A tyrosine on a helix near the C-terminus is the only aromatic residue at this site, a stretch of nonpolar side chains bordered by arginines. The target is a DUF1476 family protein from Acetobacteraceae, possibly one domain of it, and the binder is a helical minibinder of 74 residues.

Target sequence: MTQIQTALAADITLHSLEQATAESPRARRNLLIGLWAGRRLGLPEAELPRYALDVMWVDHAEPGDADVIHKLAADFDAAGCCVGDEALRSELTVAQRRAYAETVLHLL

Starting binder: RRRLLRKLERILEKFKNEGDEFAELIQAIIDFYENGGDDSAEEKLLKKLKKMGFTEEEAERFFKKLLKILFEDQ

Here is the predicted structure of the unmutated complex.
């Protein structure tokens, strides 16, 4: 518990998230889509790791992508960005494929 | 060589049921490695990467990194 409390109190960095997702393609997918979405939302680079963590946080380990898509759609709606479901699903598919490729390279 | 192939096969088994597309990528890498990186296996791997949404440049970058891991001493 103490290390978890210390990690939660520390600044979230891109490096720490890269390490935490290195062996999990699903977690890495959520990191990648979170970074993409945060940039599309116009967030400063310093805030991107925290946003990506929020995206990772909403993912349940159920089949499908509904929780992640719903969060992204809601955030884009709240920001007034015109990003439809089809574009979101397309970007998530790209993120998933790249996450698998990067995970294979890491595990070798 | 045998250890790396065994590692690839373990990765394939771990992700076999999580996505047909990912399993197909791993299998293409195994085939490429078993054939010593011949041109036919290379073409299949690059074609698979493009089907996965990689641009030609991204597929080539991934492929170059893969070659270092599979065939080159560090």
């Amino acid at each position: 518990m103490t290390q978890i409390q210390t990690a939660l109190a520390a600044d979230i960095t891109l490096h720490s998230l890269e390490q935490a997702t290195a062996e999990s393609p699903r977690a890495r997918r959520n990191l990648l889509i979170g970074l993409w979405a945060g940039r599309r939302l116009g967030l400063p680079e310093a805030e991107l790791p925290r946003y990506a963590l929020d995206v990772m946080w909403v993912d349940h380990a159920e089949p499908g992508d509904a929780d992640v898509i719903h969060k992204l759609a809601a955030d884009f709606d709240a920001a007034g960005c015109c990003v439809g479901d089809e574009a979101l699903r397309s970007e998530l598919t790209v993120a998933q494929r790249r996450a698998y490729a990067e995970t294979v390279l890491h595990l070798l | 060589r045998r250890r790396l192939l065994r590692k690839l096969e373990r990765i394939l088994e771990k992700f076999k049921n999580e996505g047909d597309e990912f399993a197909e990528l791993i299998q293409a890498i195994i085939d490429f490695y078993e054939n010593g990186g011949d041109d036919s296996a290379e073409e299949k791997l690059l074609k698979k990467l493009k089907k996965m949404g990689f641009t030609e440049e991204e597929a080539e970058r991934f492929f170059k990194k893969l070659l270092k891991i599979l065939f080159e001493d560090q």

All structures and binding changes here are computed predictions, not measurements. Each trial mutates the binder and is compared with the parent sequence, the best design up to that point.

Q: Suppose Glu18Arg/Glu58Val were introduced into the binder. What would happen to its binding?

A: It would probably weaken sharply, and no reliable pose emerges. In the parent sequence, Glu18 grazes target Tyr100 and Glu58 forms a salt bridge with target Arg98. Both mutations remove negative charge, which may suit this arginine-bearing site poorly.

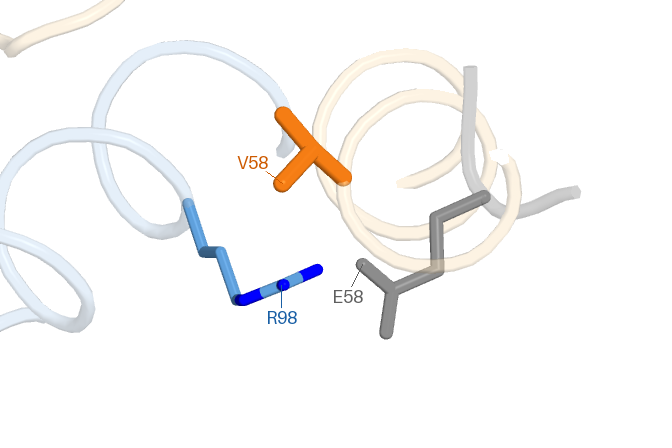
Glu58Val laid onto the earlier pose near target Arg98, with the old side chain gray, the new one orange and target residues blue. Only one of the repeated predictions is pictured each time, with dashes for its possible hydrogen bonds; the discussion ignores those that don't recur across predictions.

Q: How would Phe22Glu/Gly53Glu change the interaction with the target?

A: It is predicted to weaken it. Phe22, in helix 2, packs against target Tyr100 and Val104, whereas glutamate keeps only Tyr100. Loop residue 53 moves from brushing target Arg97 and Arg98 to touching Val94. Putting a charge against a nonpolar patch is one plausible cost.

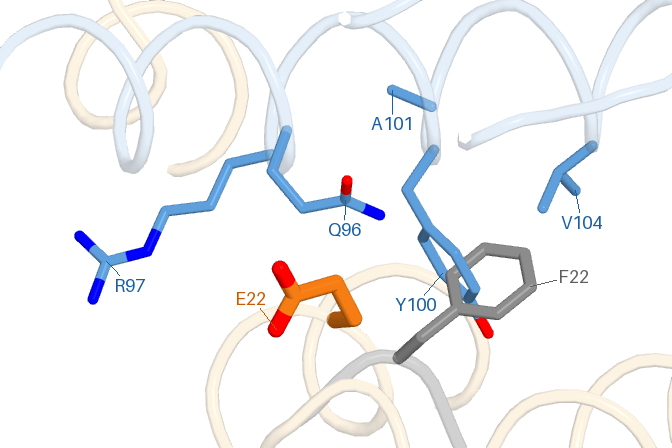
Phe22Glu with target Tyr100, Val104 and nearby residues.

Q: Does the Lys7Arg/Phe62Asn/Lys65Met variant still hold onto the target as well as before?

A: No, it is expected to hold on less well. Arg7 still meets target Leu108 but lacks the lysine's hydrogen bond to the Leu107 backbone. In helix 4, polar Asn62 gives up target Ala101, and Met65 slips off target Leu105. Any of these losses could contribute.

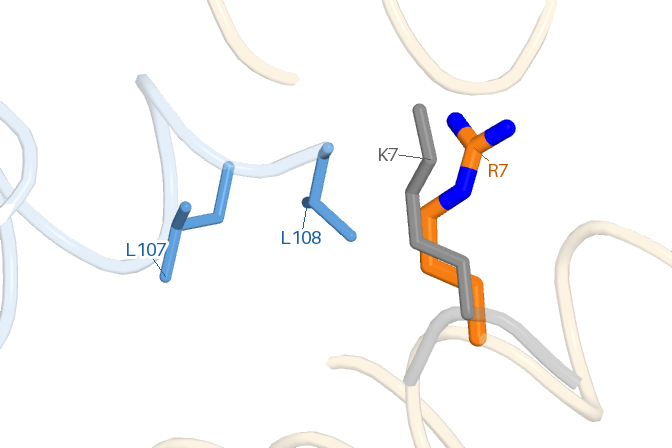
Lys7Arg with target Leu107 and Leu108.

Q: How does Phe62Leu look for binding?

A: Promising: predicted binding improves, and this becomes the parent sequence. Leucine packs against target Ala101 and Leu105 just as phenylalanine does. The contacts do not explain the gain, though a smaller nonpolar side chain may fit more comfortably.

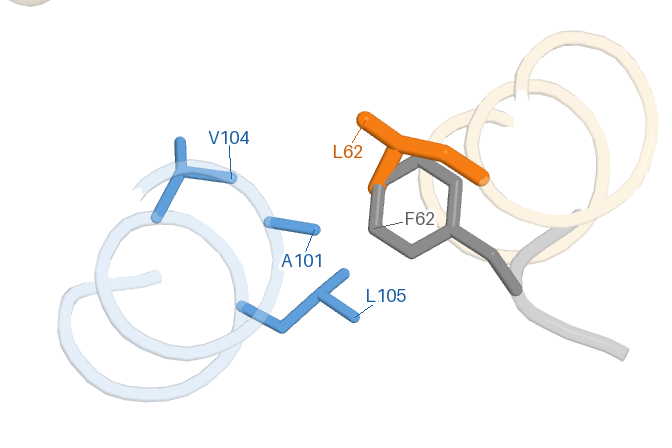
Phe62Leu with target Ala101, Val104 and Leu105.

Q: Suppose the binder carried Lys7Asn/Glu21Asn. What would happen?

A: Binding would probably weaken. Lys7 hydrogen-bonds to the backbone of target Leu107 and Leu108, which the shorter asparagine hardly reaches. Asn21 only skims target Tyr100, where glutamate packs, and binder Lys14 loses its salt bridge with target Glu23.

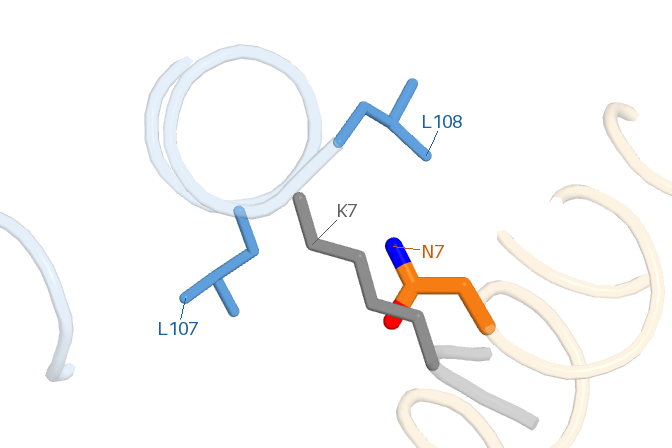
Lys7Asn with target Leu107 and Leu108.

Q: How would Phe22Met change the interaction?

A: It likely wouldn't change it, so the parent sequence stays. Methionine keeps target Tyr100 and Val104 but releases Pro25 and Thr103. Binder Ile11, Phe15 and Glu18 gain packing, while the salt bridges of binder Lys14 and Glu58 disappear. Gains and losses seem to cancel.

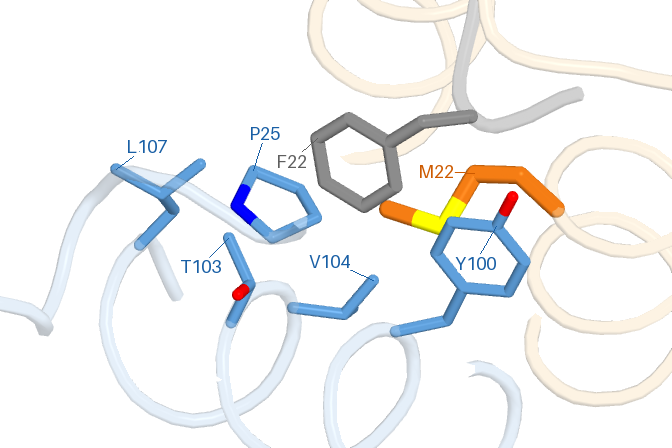
Phe22Met with target Pro25, Tyr100, Thr103 and Val104.

Q: Does the Phe54Gln variant hold on as well as the parent sequence?

A: No, its predicted hold is far weaker, with no dependable pose. Phe54, in the loop before helix 4, lies against target Arg97 and Ala101. Polar glutamine presumably cannot replace the broad nonpolar face of the ring.

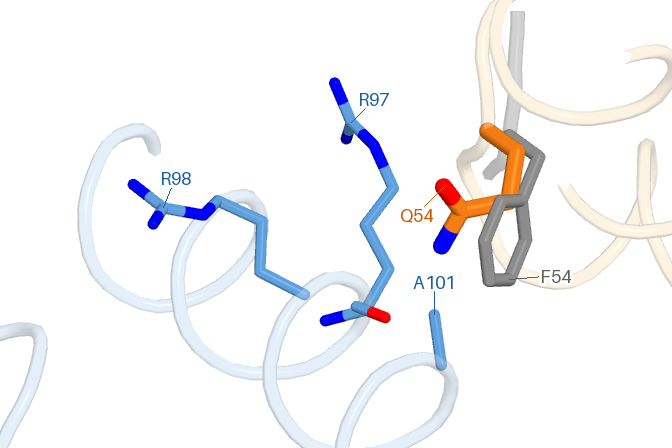
Phe54Gln laid onto the earlier pose, with target Arg97, Arg98 and Ala101.

Q: How does Lys14Arg/Phe22Met look?

A: Promising: modelled binding improves, and both mutations are carried forward. Met22 again holds target Tyr100 and Val104, but now Arg14, in helix 1, preserves the salt bridge to target Glu23. Since Phe22Met alone is neutral, arginine appears to make the difference, perhaps through its longer reach.

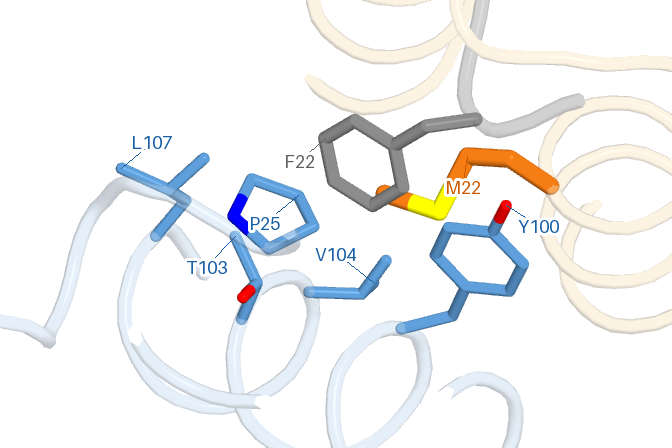
Phe22Met with target Pro25, Tyr100, Thr103 and Val104.

Q: Suppose Gly53Asn were introduced. What would happen to binding?

A: It would probably fall steeply. Glycine brushes target Arg97, and asparagine adds only a glancing touch on Thr93. Further away, binder Phe15 loses target Thr103 and binder Leu25 loses target Tyr100. A side chain here may reshape the loop and shift the binder.

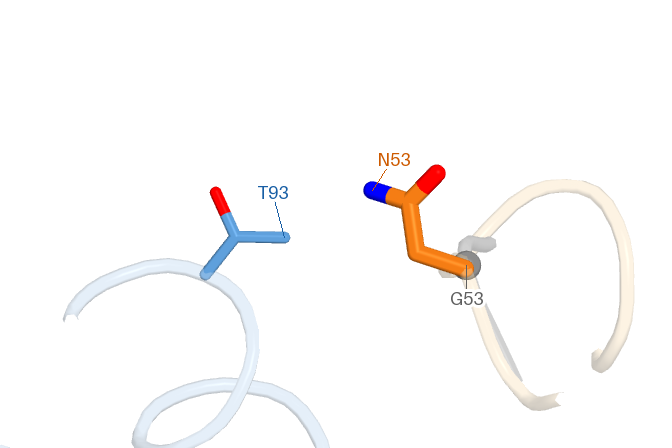
Gly53Asn near target Thr93, with the old binder laid onto the new pose.

Q: How would Lys7Arg/Met22Ala change the interaction?

A: It is predicted to weaken it greatly, leaving no trustworthy pose. Alanine is probably too short to cover target Tyr100 and Val104 as methionine does. Arginine may also disturb the backbone hydrogen bonds of Lys7, so the cause is uncertain.

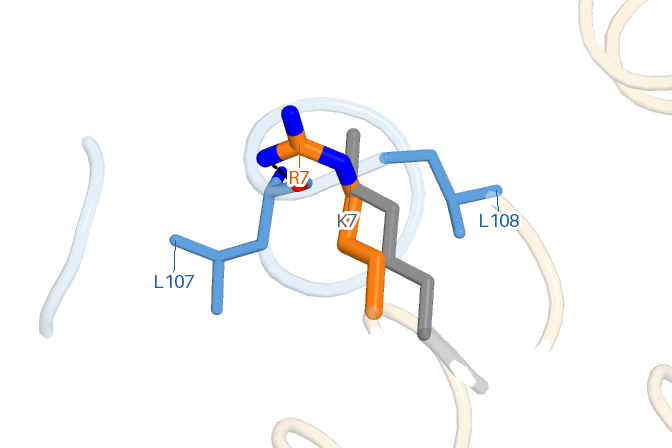
Lys7Arg with target Leu107 and Leu108.

Q: Does the Glu18Leu/Met22Val variant hold on as well as before?

A: No, it is expected to hold on much less well, and its placement is unresolved. In the parent sequence, Glu18 rests on target Pro25 and Tyr100, and Met22 on Tyr100 and Val104. Both replacements are nonpolar, which suggests that length and shape matter too.

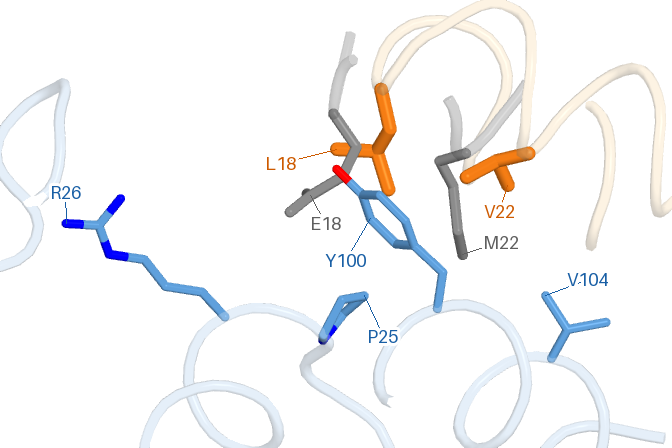
Met22Val and Glu18Leu with target Pro25, Arg26, Tyr100 and Val104.

Q: How does Phe54Thr/Leu62Ala look for binding?

A: Very poor; predicted binding deteriorates badly. Thr54 loses the ring's contacts with target Arg97 and Ala101, while Ala62 leaves Ala101 and scarcely reaches Leu105. Binder Lys65 also comes off target Leu105. Shrinking both side chains likely leaves this face underpacked.

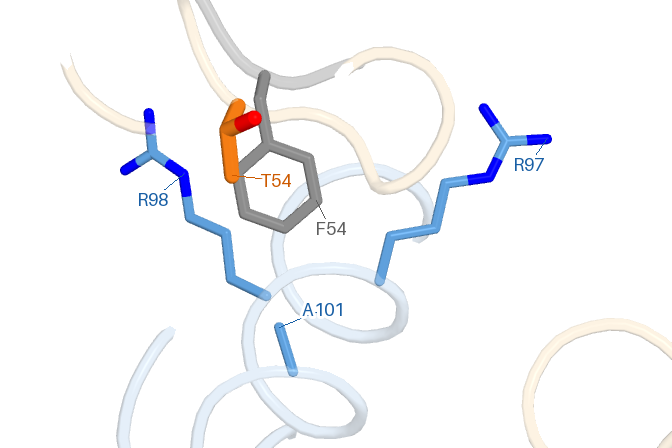
Phe54Thr with target Arg97, Arg98 and Ala101.

Q: Suppose Lys44Ala/Phe54Trp/Leu66Ile were introduced. What would happen?

A: Binding would likely improve, and all three join the parent sequence. Trp54 keeps target Arg97 and Ala101 and extends to Arg98. Position 44, in helix 3, makes no lasting contact, and Ile66 touches target Leu105 less than leucine does. The larger ring is a plausible explanation, though it is not tested alone.

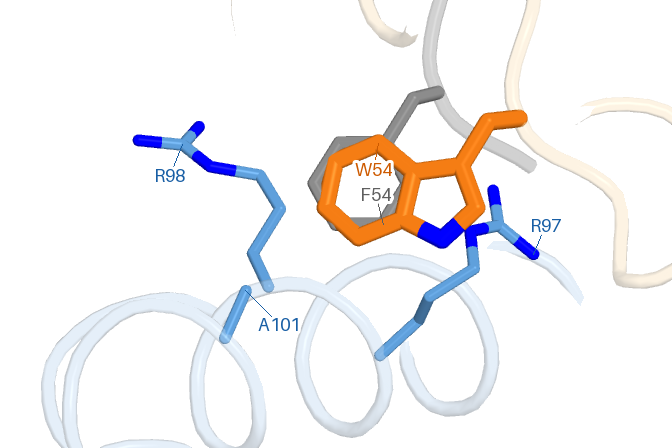
Phe54Trp with target Arg97, Arg98 and Ala101.

Q: How would Phe32Leu/Glu57Lys/Leu62Tyr change the interaction?

A: It is predicted to weaken it severely. Positions 32 and 57 stay off the target. Tyr62 retains target Ala101 and Leu105 and adds a hydrogen bond to the Ala101 backbone, yet binder Trp54 loses target Arg97 and binder Ile69 loses target Leu105. The bulkier ring may displace its neighbors.

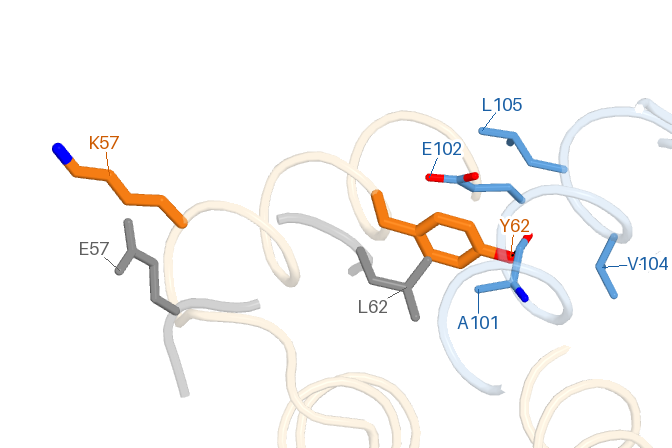
Leu62Tyr and Glu57Lys with target Ala101, Glu102, Val104 and Leu105.

Q: Does the Trp54Phe/Leu62Tyr/Leu67Val variant hold on as well as before?

A: No, its modelled hold is much weaker. Phe54 keeps target Arg97 and Arg98 but loses Ala101, and position 67 makes no stable contact. Tyr62 keeps the leucine's packing and adds a hydrogen bond to target Glu102, which evidently does not compensate for the combined changes.

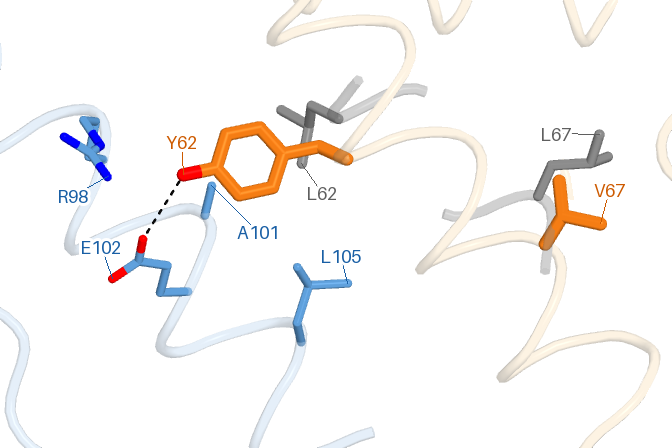
Leu62Tyr and Leu67Val with target Arg98, Ala101, Glu102 and Leu105.

Q: How does Leu4Lys/Lys51Glu/Trp54Phe look?

A: Poor; predicted binding deteriorates. Positions 4 and 51 have no steady contact before or after, while Phe54 covers target Arg97 and Ala101 but misses Arg98. This fits a preference for tryptophan, although the other mutations could act indirectly.

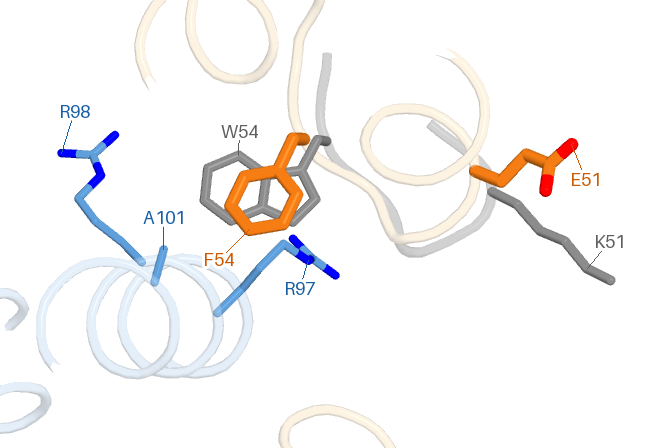
Trp54Phe and Lys51Glu with target Arg97, Arg98 and Ala101.

The best design overall carries Lys14Arg/Phe22Met/Lys44Ala/Phe54Trp/Phe62Leu/Leu66Ile. It is predicted to bind far better than the start, with a confidently modelled interface.

Final binder: RRRLLRKLERILERFKNEGDEMAELIQAIIDFYENGGDDSAEEALLKKLKKMGWTEEEAERLFKKILKILFEDQ

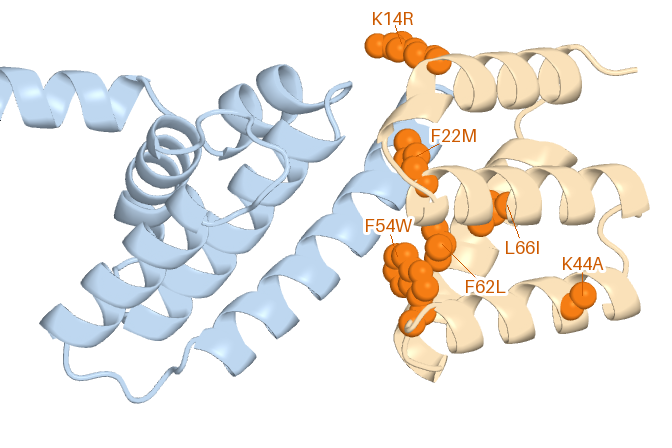
The final complex, with the target pale blue, the binder pale orange and side chains that differ from the start as orange spheres.

The predictions favor nonpolar cover along the target's C-terminal helix, with each side chain sized to its place. Binder position 54 wants a large aromatic, apparently tryptophan, across target Arg97, Arg98 and Ala101. Position 62 favors leucine against target Ala101 and Leu105, and position 22 methionine or phenylalanine against target Tyr100 and Val104. Binder Leu8, Ile11, Phe15, Leu25 and Ile69, never varied, extend the packing out to target Leu108. At the edges, the predictions favor Lys7 for the target's terminal backbone, Arg14 for target Glu23, and glycine at loop position 53.

They disfavor glutamine at 54 and asparagine at 53. On the weaker evidence of combined mutations, they also disfavor small or polar residues at 22, 54 and 62, tyrosine at 62 despite its hydrogen bonds, and replacing Lys7 or the glutamates at 18, 21 and 58.